Side-chain changes in a minibinder against an Rrf2 family regulator

The target is an Rrf2 family transcriptional regulator from Phycisphaerae.

Target sequence: MKVSKRTEYGVRAIVQLARQWPQNFVQSKDLAKKEHLPTKFLESILLALRRGGFLESKIGREGGYKLARPPSEISVGDIIRRLEGRLANREGKMGDNLSLGEVAVFLLNERLTRATNEVLDAVTLEQLVEHVNKASNQQLEMYYI

Starting binder: SPFDKAEELLDEAKELQDEVFEFAKKTKKDTDKLAELDLEVEDLKDELIEAVKKEDEKKAEKTAEKLEKVMKEMEKELEKVKQ

Computed backbone of the complex, before any changes:
């Protein structure tokens, strides 16, 4: 499954925030610098994550964004579904007057969707960050001969 | 149905937003207007999804029309900035 660029950058941003947990608010421009992202586009992504309940925001000079709850309580599946904009009530509905072939494709797509969700729902943001930290430490060790 | 059209329109918006995002990352030109339009698209996508969840057919049709308008504006702005 190929995620949108919006989802890609959203995951990159929320991982940065989770690595700093329990952090103070971080300005969108600082996150954009760290991930080499356009600031204005990142701001719309951060707003979507806030509206989804993953982030808090604060206005003002000392404001910005931070996680609304611990990374251990945040599912990667929930983040991706928020950013991809799914029509949950329309998924899993079979249309009328489908041919047998169309029914077969519909049922196959339902199985694929369930399998994808099960995989993504088994991963917390905390676990993702732990893997990122481990990979980064191995990278640093390679610089010392 | 307006709900089937909504799903198709959401997919089209995603593709356009990906194209705009990739352009904005690579260009040195000012993309602030594109970012503004992207936010309007996101707001309308959220409104459309909510209308579909509530099975509010009239709201879904009205929101879809607004979304199509903003997407056309975004396409025009993208072409303008690319020149």
């Amino acid at each position: 499954m190929k995620v949108s660029k919006r989802t890609e950058y959203g995951v990159r941003a929320i991982v940065q925030l989770a690595r700093q947990w329990p952090q103070n608010f971080v300005q969108s421009k600082d996150l954009a610098k760290k991930e080499h992202l356009p600031t204005k586009f990142l701001e719309s992504i951060l707003l979507a994550l806030r509206r989804g309940g993953f982030l808090e925001s604060k206005i003002g000079r000392e404001g910005g964004y931070k996680l609304a709850r611990p990374p251990s309580e945040i599912s990667v599946g929930d983040i991706i579904r928020r950013l991809e904009g799914r029509l949950a009530n329309r998924e899993g509905k079979m249309g009328d007057n489908l041919s047998l072939g169309e029914v077969a494709v519909f049922l196959l797509n339902e199985r694929l969707t369930r399998a994808t969700n099960e995989v993504l729902d088994a991963v917390t943001l905390e676990q993702l960050v732990e893997h990122v930290n481990k990979a980064s430490n191995q990278q640093l060790e390679m610089y010392y001969i | 149905s307006p709900f089937d059209k909504a799903e198709e329109l959401l997919d089209e918006a995603k593709e356009l937003q990906d194209e705009v995002f990739e352009f904005a990352k690579k260009t040195k030109k000012d993309t602030d207007k594109l970012a503004e339009l992207d936010l309007e698209v996101e707001d309308l996508k959220d409104e459309l999804i909510e209308a579909v969840k509530k099975e509010d057919e009239k709201k879904a049709e009205k929101t879809a029309e607004k979304l199509e308008k903003v997407m056309k504006e975004m396409e025009k702005e993208l072409e303008k900035v690319k020149q």

All structures and binding effects described here are computed predictions, and none has been measured.

Mutant 1. When F21D is introduced into the starting binder, our reference, predicted binding is greatly weakened. Phe21, in the binder's first helix, rests against the target's Phe41 and Ile45; with aspartate, no reliable complex emerges. A short, charged side chain probably cannot cover this hydrophobic patch, and burying it would cost hydration.

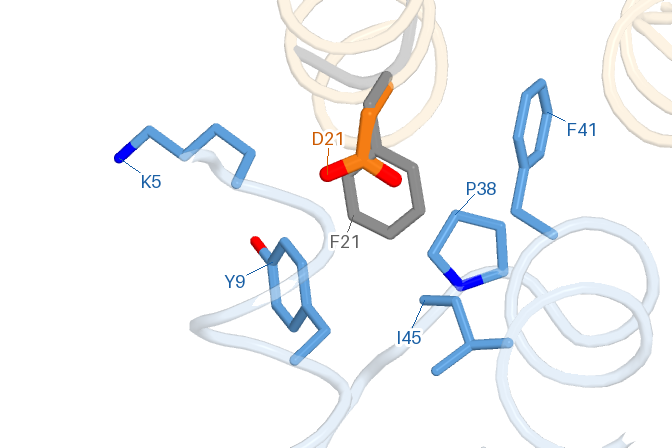
F21D overlaid on the reference pose near target Lys5, Tyr9, Phe41 and Ile45, with the old side chain gray, the new one orange and target residues blue. Each close-up shows one of several predicted models, with close polar atoms joined by dashes; the text counts only contacts that most of the models share.

Mutant 2. With L34I and A35W in place, predicted binding is far weaker than for the reference. In the binder's second helix, Leu34 grazes target Phe41, while Ala35 sits against Lys40 and Phe41. The mutant has no dependable placement. Tryptophan may overfill the alanine's space, though neither change is tested alone.

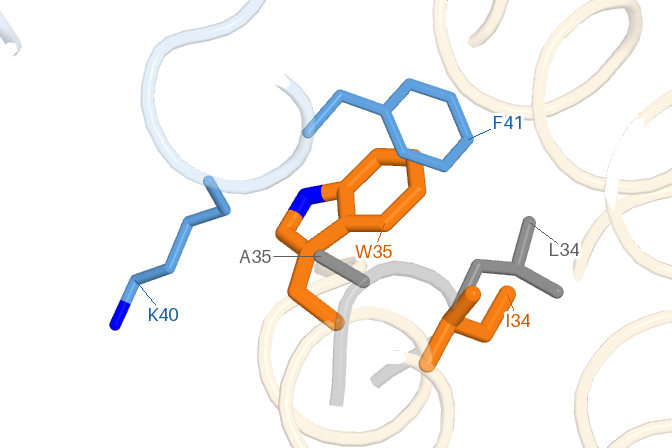
A35W and L34I beside target Lys40 and Phe41.

Mutant 3. For V20Y, E22F and L39Q, the model expects binding to fall sharply. Binder Val20 touches target Phe41, Glu22 forms a salt bridge with Lys5, and Leu39 meets Ser44. The mutant's position is uncertain, so added bulk, lost charge and added polarity all remain possible causes.

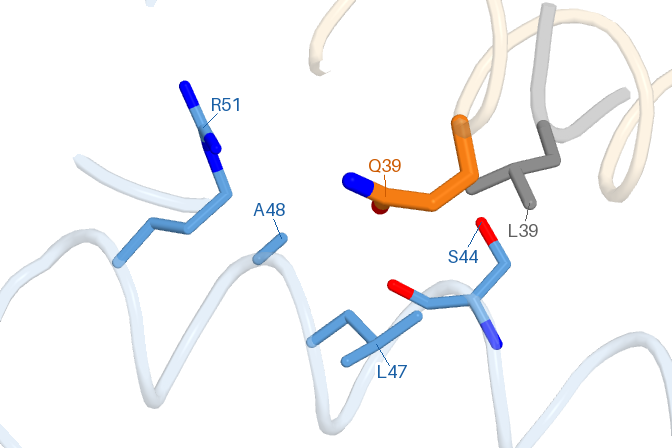
L39Q near target Ser44, Leu47, Ala48 and Arg51.

Mutant 4. With F21W, the modelled association seems to improve. The binder's tryptophan keeps the contacts with target Phe41 and Ile45 and also reaches Arg6, Tyr9 and Leu37. Its larger ring apparently fills the site more completely, outweighing the loss of binder Asp18's contact with Ser4 and Asp46's salt bridge with Arg82. This mutant becomes the reference.

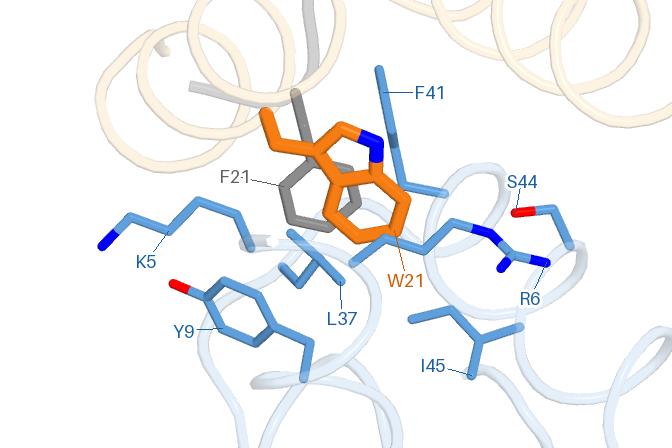
F21W among target Arg6, Tyr9, Leu37, Phe41 and Ile45.

Mutant 5. The D43P mutant's predicted affinity is much lower than the reference's. Binder Asp43 forms a salt bridge with target Arg51, which proline only brushes. Proline also lacks the backbone hydrogen that a helix needs, so it may distort the second helix. Contacts gained elsewhere do not compensate.

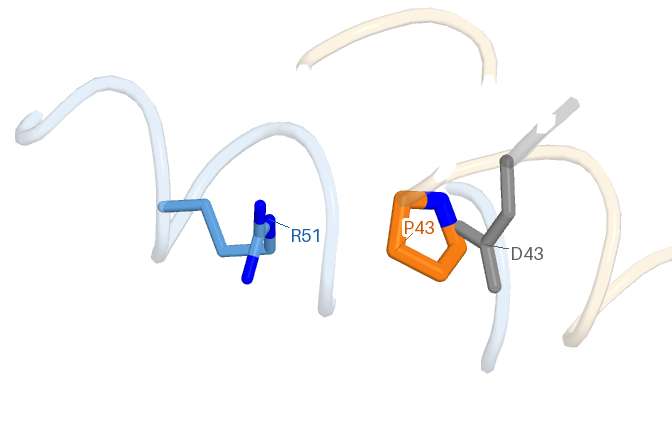
D43P beside target Arg51.

Mutant 6. When W21I, A35F and K53Y are introduced, predicted binding is severely weakened, and no trustworthy arrangement remains. The binder gives up Trp21's broad contact, puts a ring at position 35 against target Lys40 and Phe41, and replaces Lys53, which hardly reaches Asn89. Lost coverage at 21 and crowding at 35 are both plausible.

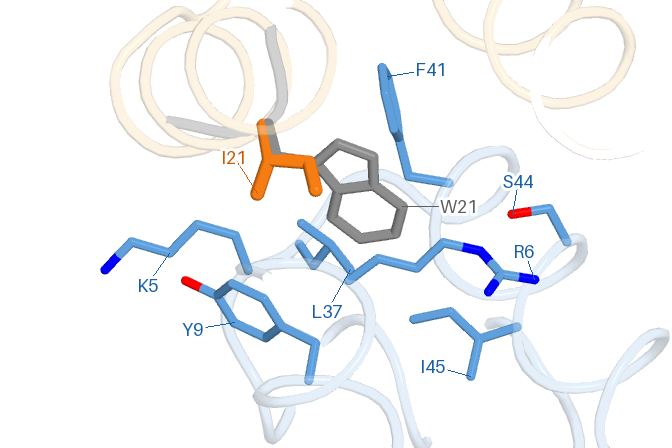
W21I overlaid on the reference pose among target Arg6, Tyr9, Leu37, Phe41 and Ile45.

Mutant 7. With K14F, W21F and K25V in place, computed binding is weaker than for the reference. Binder Phe14 gains contact with target Glu84 and Arg86 but loses the lysine's hydrogen bond to the Lys2 backbone. Phe21 no longer reaches target Tyr9, and Val25 touches that tyrosine but cannot hydrogen-bond to it. The smaller ring at 21 probably contributes, given mutant 4.

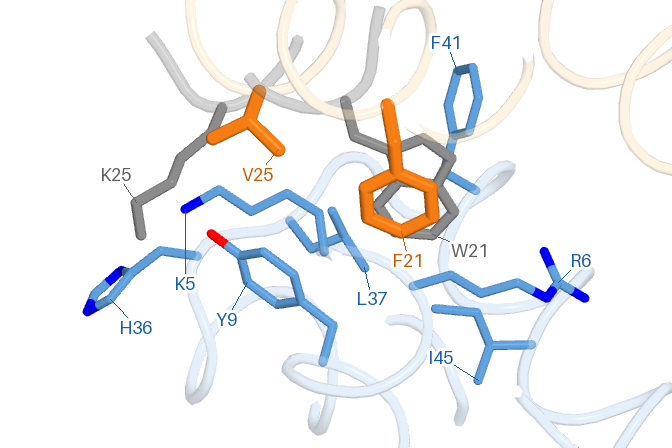
W21F and K25V near target Tyr9, His36, Leu37 and Phe41.

Mutant 8. For L39M and D46M, the model expects binding to rise. Binder Met39 settles against target Ser44, which the reference's leucine only skims. Asp46 has no stable partner, whereas Met46 lies against target Glu84 and Gly85. Flexible, uncharged chains may fit these surfaces better, and removing an acid near Glu84 could help. Both changes enter the reference, with the credit undivided.

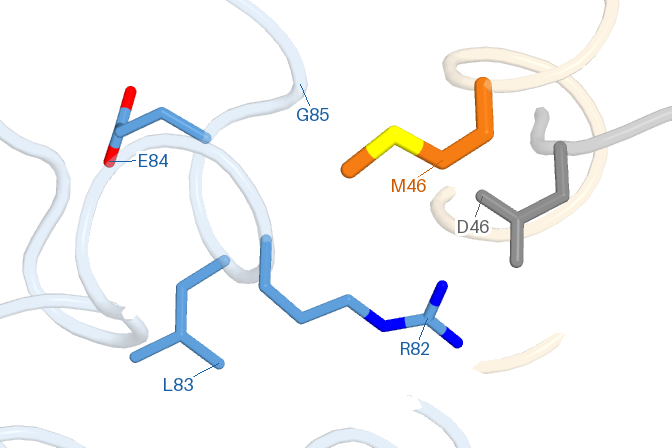
D46M beside target Arg82, Leu83, Glu84 and Gly85.

Mutant 9. With E55R, the modelled association seems to hold. Glu55, in a binder loop, makes only glancing contact with target Lys93, and arginine is similarly marginal against Lys93 and Gly95. Little is gained or lost, and the reference stays.

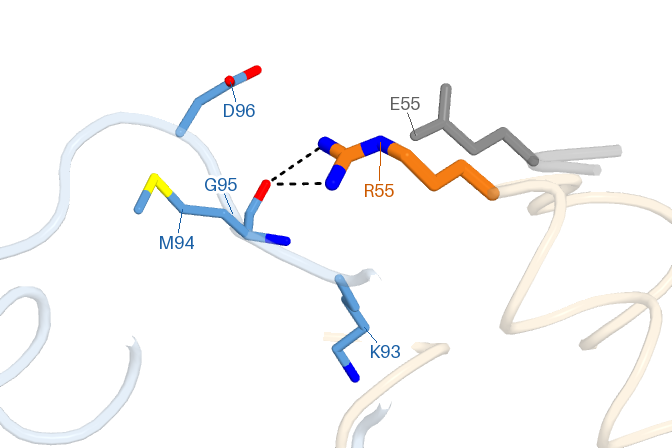
E55R near target Lys93, Met94, Gly95 and Asp96.

Mutant 10. Combining F3L, E42I and V52I gives a higher predicted affinity than the reference's. Binder Leu3 and Ile52 contact target Arg90, as their predecessors do. Ile42 stays against target Arg6 but gives up the salt bridge, and binder Lys14 and Lys25 lose hydrogen bonds to Lys2 and Tyr9. The contacts do not explain the gain, although aliphatic groups can fit well along an arginine's carbon chain. All three changes are carried forward.

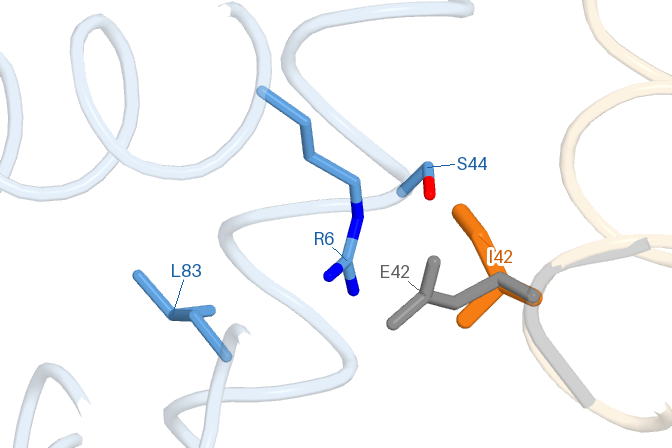
E42I near target Arg6, Ser44 and Leu83.

Mutant 11. When K25M, I42E and E55R are introduced, predicted binding is weakened. Binder Met25 keeps target Tyr9 and escapes the like charge of Arg12, but loses His36 and a hydrogen bond to the Glu35 backbone. Glu42 restores the salt bridge with target Arg6, while Arg55 forfeits one that Glu55 now makes with Lys93. Binder Leu3, Asp4 and Glu7 also lose contacts with Arg90. Restoring one ion pair evidently does not offset the rest.

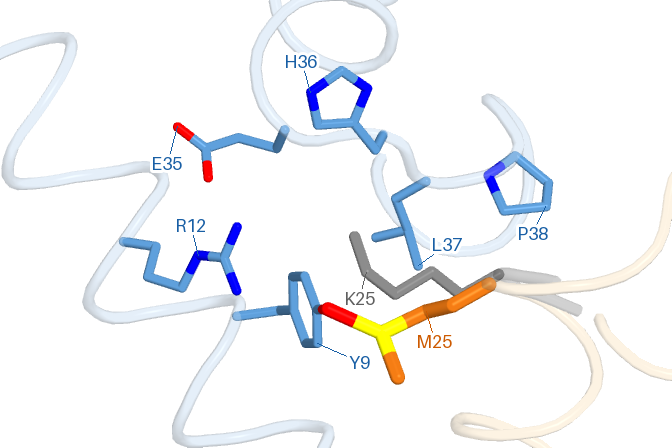
K25M near target Tyr9, Arg12, Glu35 and His36.

Mutant 12. With E15D in place, predicted binding is about the same as for the reference. Neither acid at this position in the binder's first helix keeps contact with the target, which probably explains the indifference. The change is not retained.

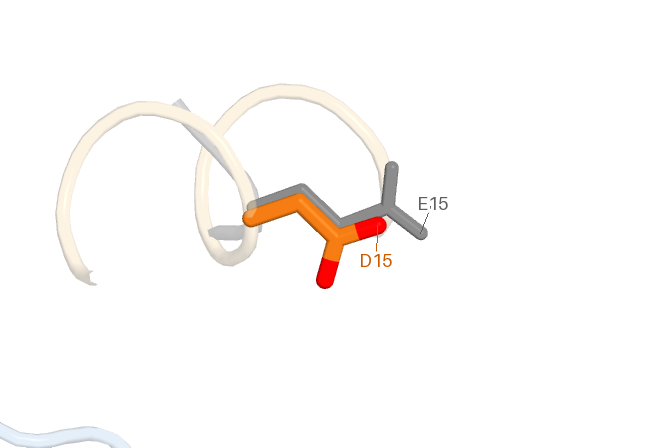
E15D, with no target residue close enough to draw.

Mutant 13. For E15D with I49K, the model expects binding to fall steeply. Binder Asp15 again has no partner and is neutral alone, which points to I49K. Ile49 nestles against target Gly85 and Arg86; lysine trades this for a hydrogen bond to the Glu84 backbone. Binder Leu3 also loses Arg90, and Met46 loses Glu84. This arginine-rich loop seems to prefer a nonpolar neighbor to another positive charge.

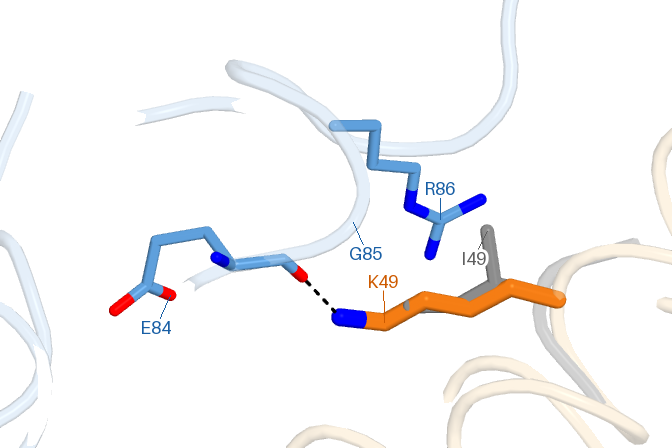
I49K beside target Glu84, Gly85 and Arg86.

Mutant 14. With A24S, L34R and D38S, the modelled association seems to deteriorate badly, leaving no well-defined complex. Binder Ala24 fits against target Pro38 and Phe41, Leu34 lightly touches Phe41, and Asp38 skirts Arg6 and Phe41. A hydroxyl or a charge beside the Phe41 ring may be costly, but the changes cannot be separated.

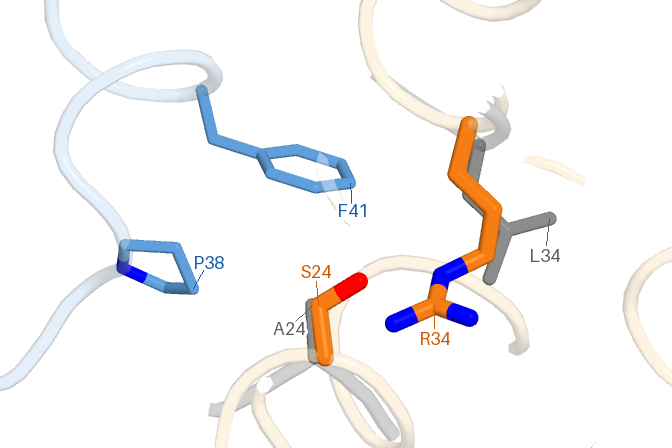
A24S and L34R overlaid on the reference pose near target Pro38 and Phe41.

Mutant 15. The predicted affinity of E55R, now made alone in the newer reference, is essentially unchanged. The binder's salt bridge with target Lys93 becomes a contact between like charges, and binder Leu3, Asp4 and Glu7 lose contacts with Arg90. These interactions therefore appear dispensable, suggesting that mutant 11 suffers mainly from K25M, I42E or both. Glu55 stays.

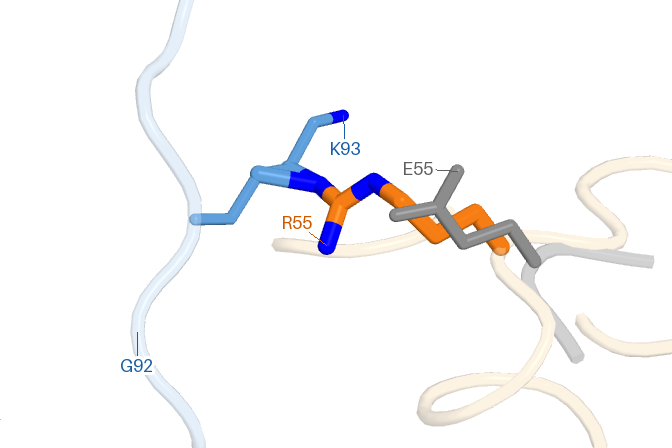
E55R beside target Gly92 and Lys93.

Mutant 16. When D38Y is introduced, predicted binding is greatly weakened, with no credible placement on the target. Binder Asp38 has only slight contact with target Arg6 and Phe41, yet the position is sensitive. Tyrosine may be too large for the gap, or the negative charge near Arg6 may matter.

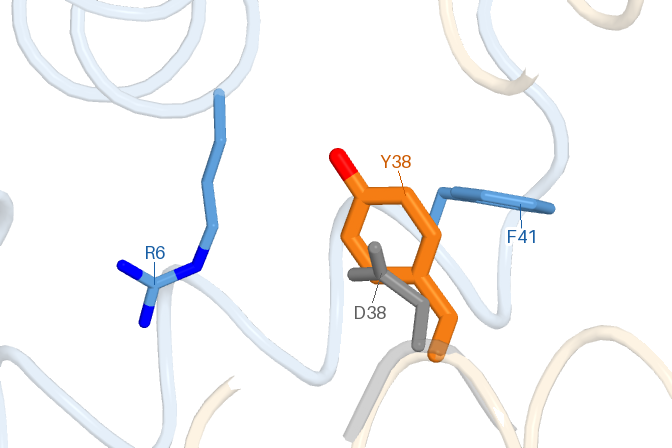
D38Y overlaid on the reference pose near target Arg6 and Phe41.

The best design is mutant 10, which carries F3L, F21W, L39M, E42I, D46M and V52I and is predicted to bind far better than the starting binder.

Final binder: SPLDKAEELLDEAKELQDEVWEFAKKTKKDTDKLAELDMEVIDLKMELIEAIKKEDEKKAEKTAEKLEKVMKEMEKELEKVKQ

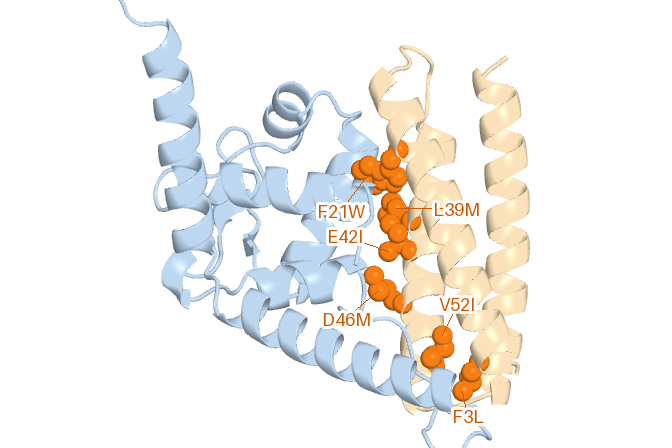
The final complex, with the target pale blue, the binder pale orange and side chains that differ from the start as orange spheres.

For this target, the predictions favor a large aromatic residue at binder position 21, with tryptophan the best of those tried, covering target Arg6, Tyr9, Leu37, Phe41 and Ile45. Around Phe41 they favor retaining the binder's compact Val20, Ala24 and Ala35, although the evidence comes from combined changes.

Further along the binder, they favor nonpolar side chains: Met39 at target Ser44, Ile42 at Arg6, Met46 and Ile49 along Glu84 to Arg86, and Leu3 and Ile52 at Arg90. Of these, Ile49 has the most direct support; the others arrive in groups. Binder Lys25 and Asp38 seem worth keeping, while positions 15 and 55 tolerate the substitutions tried.

The predictions disfavor aspartate at binder position 21, tyrosine at 38, proline at 43, lysine at 49 and probably large rings at 35. Overall, they tend to reward close nonpolar fit more than any individual salt bridge.